# Fitting a nanobody to a Roadblock/LC7 protein

How can one binder serve both charged and oily side chains? This site on a Roadblock/LC7 domain-containing protein from Cyanobacteriota mixes acidic groups, which need polar partners when they lose water, with hydrophobic groups that favor burial.

The binder is a 115-residue nanobody with three binding loops, CDR1 to CDR3. Every structure and outcome here is computed, and none is measured.

Target sequence: MTINTAKLESILQNFVTGTSEVQGAALVSPDGLPLASSLPSEMDEERVSAMSAAMLSLGERIGSELSRGFLDRIYVEGEQGYGILTNCGEYAVLLVLASKAAKQGVLLLEIKRVIPELKSALDPIRKISGAYDESSQVDE

Starting nanobody: QLQLVESGGGLVQAGGSMRLSCAASRNIAYMITGWHRQAPGKQRELVAKIIRRKIDYADSVKGRFTISRDNTKNTVYLQMNSLKVEDTAVYYCAAMNVFREELYWGQGTQVTVSS

Predicted starting complex, target first:
Amino acid sequence: MTINTAKLESILQNFVTGTSEVQGAALVSPDGLPLASSLPSEMDEERVSAMSAAMLSLGERIGSELSRGFLDRIYVEGEQGYGILTNCGEYAVLLVLASKAAKQGVLLLEIKRVIPELKSALDPIRKISGAYDESSQVDE
Amino acid sequence: QLQLVESGGGLVQAGGSMRLSCAASRNIAYMITGWHRQAPGKQRELVAKIIRRKIDYADSVKGRFTISRDNTKNTVYLQMNSLKVEDTAVYYCAAMNVFREELYWGQGTQVTVSS
Repeated sequence: MTINTAKLESILQNFVTGTSEVQGAALVSPDGLPLASSLPSEMDEERVSAMSAAMLSLGERIGSELSRGFLDRIYVEGEQGYGILTNCGEYAVLLVLASKAAKQGVLLLEIKRVIPELKSALDPIRKISGAYDESSQVDE
Repeated sequence: QLQLVESGGGLVQAGGSMRLSCAASRNIAYMITGWHRQAPGKQRELVAKIIRRKIDYADSVKGRFTISRDNTKNTVYLQMNSLKVEDTAVYYCAAMNVFREELYWGQGTQVTVSS
């Protein structure tokens, strides 16, 4: 049983094309595994995913060591635009790339809207989590 | 490859406390990690698990056991309070990466609760 990558990519593609000033999006596991993406062709999905995991790791460390709590979002604001990393449940994070012209309030609302769709599409987690809970007999 | 090594088991009186540790050979922060136990003649059962910030407990241990994880030490702990004879079992540490479909087990540590 595997995750439905096509569904996740469809959600991301619709998000990128349907949201003003969004230039790309990537859904990444916390250890840097690319789960789905809709990125400009010149961007390397694996490198973007690894960078997203590194950001998450450092942000989680800041949250715990500086008593800020669990990470919610990281904003990277550069001369050419934004990179916004947002938690997507317990198994993924969403990186959104947006142009400098993006209206931050609108962008945040659209990100909040897409997160439940992505979480729902990560259905394999429920089945695999059940496998963790399921006891196995020890053969002697 | 991930190796898990449990420690902290032993003999304890009913009503007492014990802390188990599970040291991982590499980063486990992104994995489902936790504890299972197997009493003599019974099937292995989930005791507690942690998935990033979500924690789940078996009903039989709620309020008495606390799972935690120190990601800087790659270590998962099980604090067991108000121990009962029924808690006597071999306790196994387990870790799963759901996206890579990898499940790892430790060797187990014996916990014996005497009345």

Numbering runs sequentially along each chain and follows no antibody scheme. Residues belong to the binder unless marked as the target's. Each step makes its swaps in the best design so far and is compared with it.

## CDR1, CDR2 and the target's loops

Step 1. Is I32F with R53A an upgrade?

Result: No, a predicted downgrade. In CDR1, I32 rests against target S129 and Y132, while R53 in CDR2 touches target F70 and forms a salt bridge with target E90. The variant cannot be placed reliably, so crowding and a lost charge pair are only possible explanations. The starting design stays.

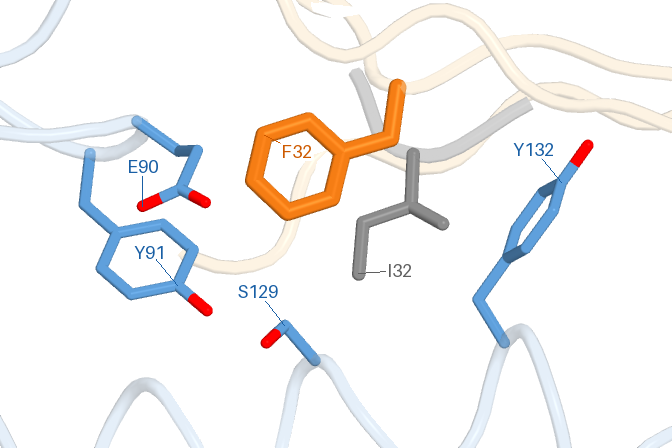
I32F beside target E90, Y91, S129 and Y132, with the old side chain gray, the new one orange and target residues blue. Each close-up shows one of several predicted models, with close polar atoms joined by dashes; the text follows the consensus of the predictions, so the two can differ.

Step 2. Does the K54S variant lose affinity for the target?

Result: No, it gains predicted affinity. K54 merely leans on target E90, whereas serine hydrogen-bonds to it through both backbone and side chain. A small hydroxyl seems to fit here better than a long cation, even though R53 loses its salt bridge. K54S is carried forward.

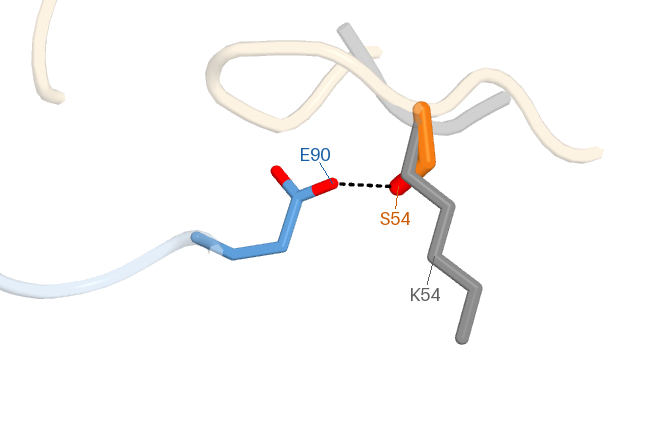
K54S beside target E90.

Step 3. After Y30L, R52Y and R100Y, does binding go down?

Result: Yes, predicted binding falls steeply. Y30 lies against target P30 and D31, and R52 and R100 form salt bridges with target E60 and D31, respectively. Removing positive charge from this acidic surface is a plausible cause, but no dependable pose confirms it. The swaps are dropped.

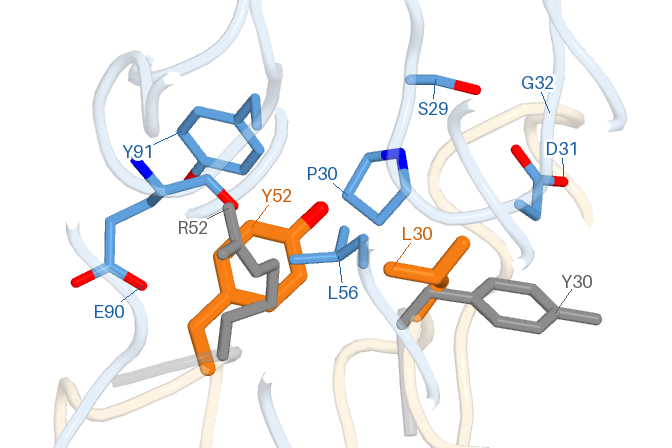
R52Y and Y30L laid onto the earlier design's pose, near target P30, D31, L56 and E90.

## CDR3 and the neighboring loops

Step 4. Is F99W with E101R likely to harm binding?

Result: No, the pair is predicted to be beneficial. F99 sits in a largely hydrophobic pocket formed by target I3, S29, L33, L35, Y91 and I125. Tryptophan keeps those neighbors, reaches target L122 and hydrogen-bonds to the backbone of target Y91, as its ring NH allows. E101 only grazes target M1, while arginine bonds to that residue's backbone. Either swap could contribute, and both are carried forward.

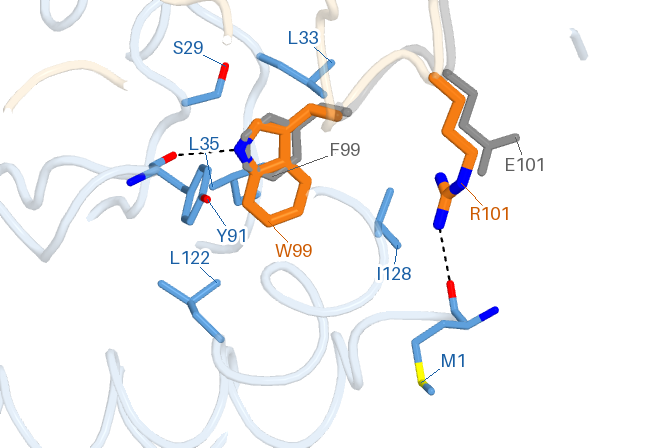
F99W and E101R among target M1, L33, L35, Y91 and L122.

Step 5. What is the verdict on R52Q with R53I?

Result: Unfavorable, with much weaker predicted binding. R52 pairs with target E60 and hydrogen-bonds to target N87, G89 and E90, while R53 lies along target F70 and E90. The variant's placement is uncertain, but neutral replacements probably serve these acids poorly. Neither is kept.

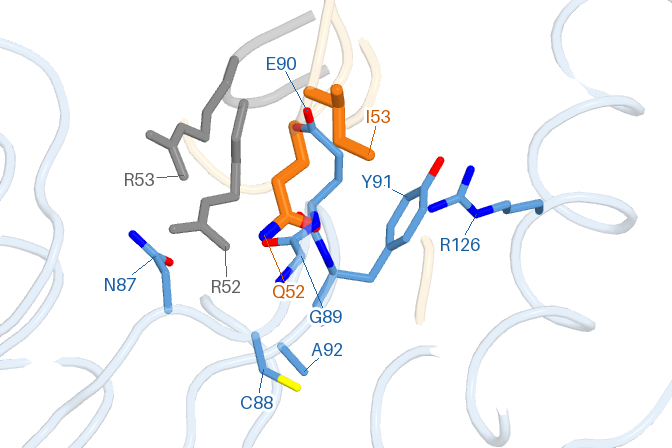
R52Q and R53I laid onto the earlier design's pose, near target N87, G89, E90 and Y91.

Step 6. Is T33V with R101E an upgrade?

Result: No, more of a sidegrade in the prediction. Threonine and valine at position 33 both just brush target Y132. Glutamate at 101 loses the bond to target M1 and finds no lasting partner. Unless the swaps offset each other, neither side chain seems to matter much. The best design so far keeps T33 and R101.

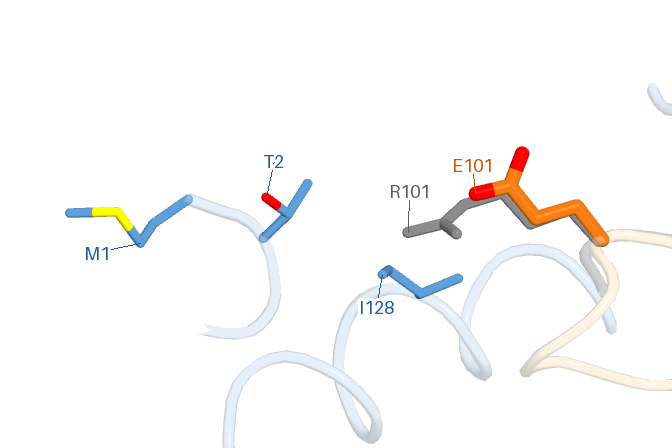
R101E near target M1, T2 and I128.

## Around target E60 and Y91

Step 7. Does the R52Q variant lose affinity for the target?

Result: Yes, a great deal of predicted affinity is lost. Glutamine only rests against target E90, giving up the salt bridge to target E60, the hydrogen bonds to target N87, G89 and E90, and contact with target P30 and L56. This lone swap shows that position 52 matters, probably through arginine's reach, charge and hydrogen-bond donors. R52 stays.

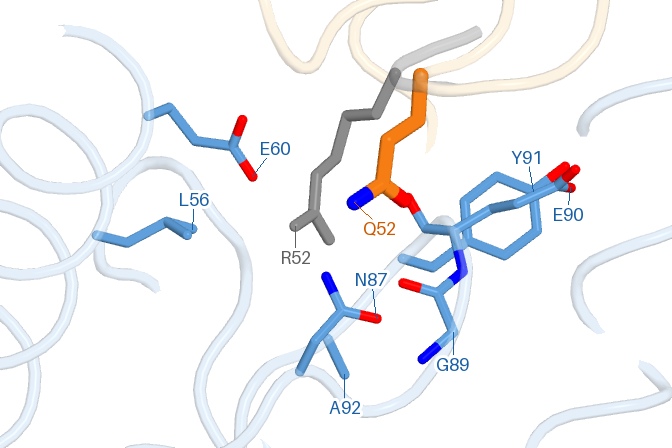
R52Q among target L56, E60, N87, G89 and E90.

Step 8. After I32L, W99F and R101E, does binding go down?

Result: Yes, it is predicted to go down. L32 keeps isoleucine's partners, but positions 99 and 101 lose their bonds to the backbones of target Y91 and M1, and F99 falls short of target L122. Since R101E is tolerated in step 6, W99F is the likeliest cause, though it is not isolated. The swaps are dropped.

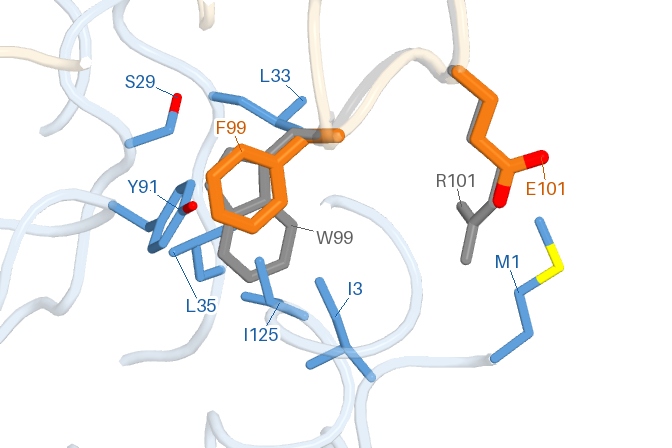
W99F and R101E among target M1, I3, L33, L35 and Y91.

Step 9. Is R52G likely to harm binding?

Result: Yes, it is predicted to be very harmful. Glycine has no side chain to replace arginine's network and makes only a backbone bond to target Y91. The binder shifts, and G34 loses its bond to target Y132. Y30 now reaches target E60, apparently without making up the loss. R52 stays.

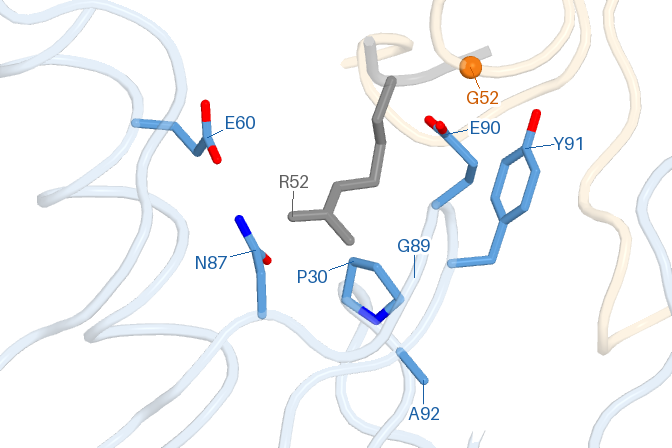
R52G among target P30, E60, N87 and Y91.

Step 10. What is the verdict on R52N with W99Q?

Result: Unfavorable, with far weaker computed binding. Neutral amides replace both the partner of target E60 and the ring in the hydrophobic pocket. Both sites probably suffer, although the model settles on no trustworthy arrangement. Neither swap is kept.

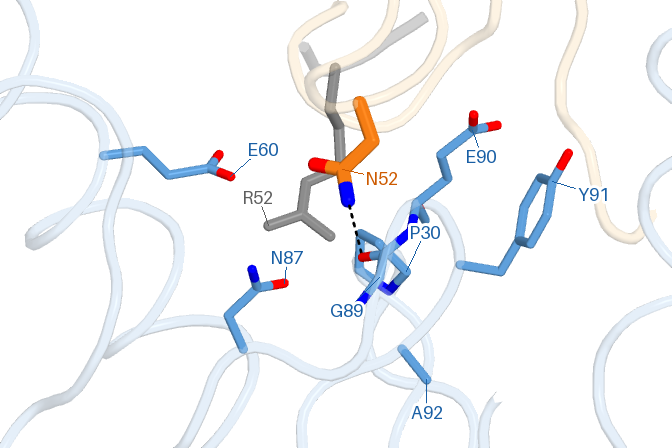
R52N near target E60, N87, G89 and E90.

## From the target's loops to the helix at Y132

Step 11. Is R52H with A94W an upgrade?

Result: No, a large predicted downgrade. Histidine is shorter than arginine and mostly uncharged, so it is an unlikely salt-bridge partner for target E60. A94 nestles against target Y132 and bonds to it through the backbone, so tryptophan may crowd that spot. Without a reliable pose, both ideas remain inferences. The swaps are dropped.

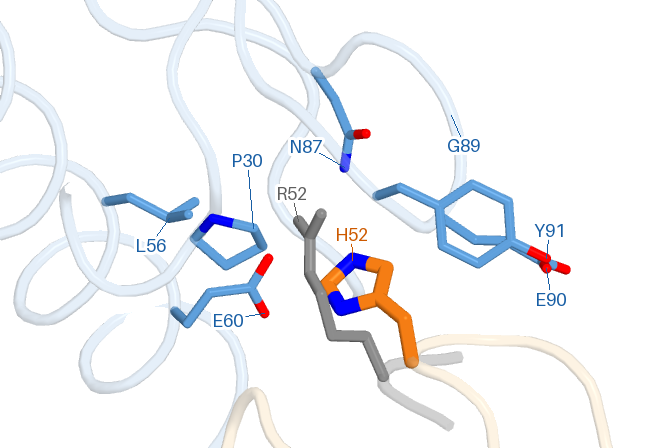
R52H near target P30, L56, E60 and N87.

Step 12. Does the variant with I51Y, A95I and W99N lose affinity?

Result: Yes, predicted affinity is lost. Y51 keeps its contacts with target E90 and Y91 and adds a bond to the former's backbone, while position 95 still only skims target Y132. N99 hydrogen-bonds to target S29 and D31 and touches target L33, but vacates most of the pocket. The new polar bonds seem not to repay the lost burial. None of the swaps is kept.

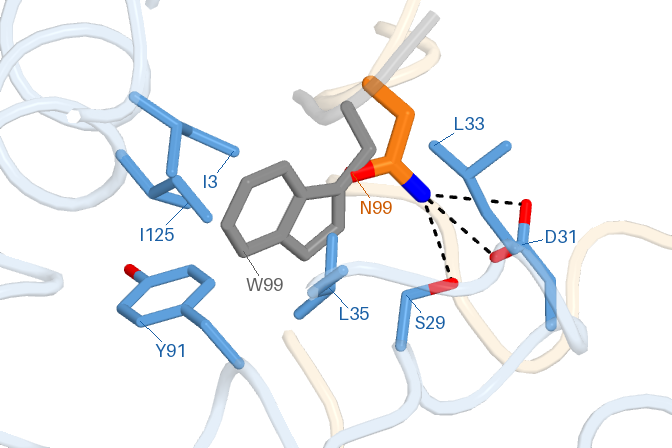
W99N among target S29, D31, L33, L35 and Y91.

Step 13. After I32L, M96L and N97Y, does binding go down?

Result: No, predicted binding goes up instead. L32 still meets target S129 and Y132. L96 stays on target Y132 and trades target V138 for I128. Y97 preserves asparagine's hydrogen bond to target D31 and also lies against it, and R53 regains its salt bridge with target E90. Closer packing may explain the gain, but no single swap can take the credit. All three are carried forward.

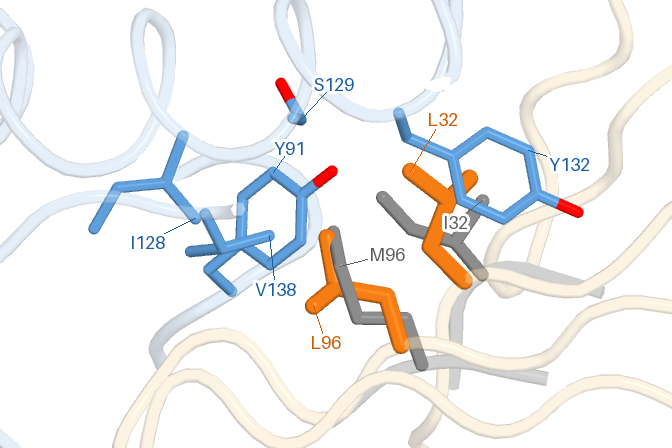
M96L and I32L beside target I128, S129, Y132 and V138.

Step 14. Are K49N, Y97M and W99L together likely to harm binding?

Result: Yes, severe harm is predicted. N49 loses lysine's salt bridge to target D133, M97 loses the hydrogen bond to target D31, and L99 reaches only target I3 and L35. The binder also shifts. Any of these losses could contribute, and the swaps are dropped.

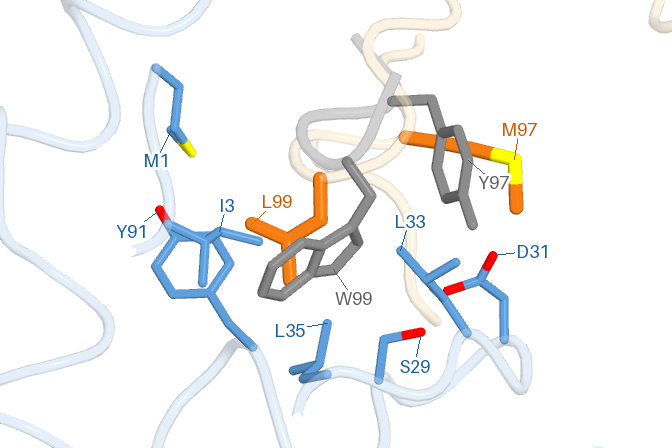
W99L and Y97M among target I3, D31, L33, L35 and Y91.

Step 15. What is the verdict on I51H with W99I?

Result: Unfavorable, with much weaker modelled binding. H51 keeps isoleucine's neighbors and adds a hydrogen bond to target E90, but I99 touches only target I3 and loses the bond to target Y91. This suggests that the pocket needs size and shape as well as hydrophobicity. Neither swap is kept.

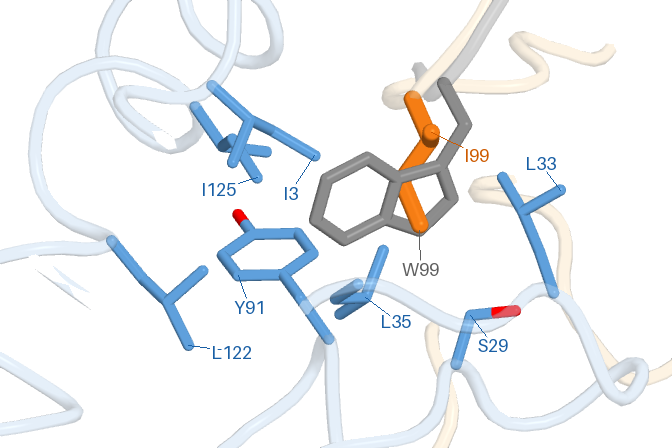
W99I among target I3, L33, L35, Y91 and I125.

## The whole interface

The best design overall comes from step 13 and carries I32L, K54S, M96L, N97Y, F99W and E101R. It is predicted to bind far better than the start, with moderate confidence in the modelled interface.

Final nanobody: QLQLVESGGGLVQAGGSMRLSCAASRNIAYMLTGWHRQAPGKQRELVAKIIRRSIDYADSVKGRFTISRDNTKNTVYLQMNSLKVEDTAVYYCAALYVWRRELYWGQGTQVTVSS

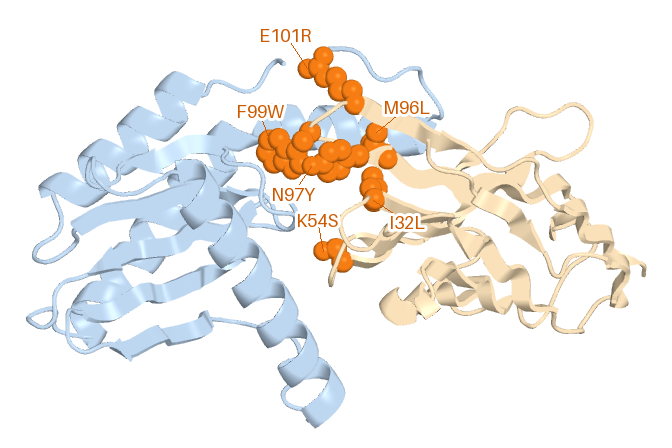
The final complex, with the target pale blue, the binder pale orange and side chains that differ from the start as orange spheres.

## What this target wants

The predictions favor arginine at 52, where a long cation reaches target E60 and N87. They also favor tryptophan at 99, which fills the hydrophobic pocket and bonds to the backbone of target Y91, although this position always changes alongside others. At 54, a small hydrogen-bonding serine suits target E90 better than lysine does.

Leucines at 32 and 96 and tyrosine at 97 are favored as a set. In the model, G34, H36 and A94 hold target Y132, while K49 and R53 pair with target D133 and E90. Positions 33 and 101 appear more forgiving.

Above all, the predictions argue against replacing R52 or putting a smaller side chain in place of W99, whether polar or aliphatic. Bulky rings at 32 and 94, and lost positive charge at 49, 53 and 100, also deserve caution, though that evidence comes only from combined swaps.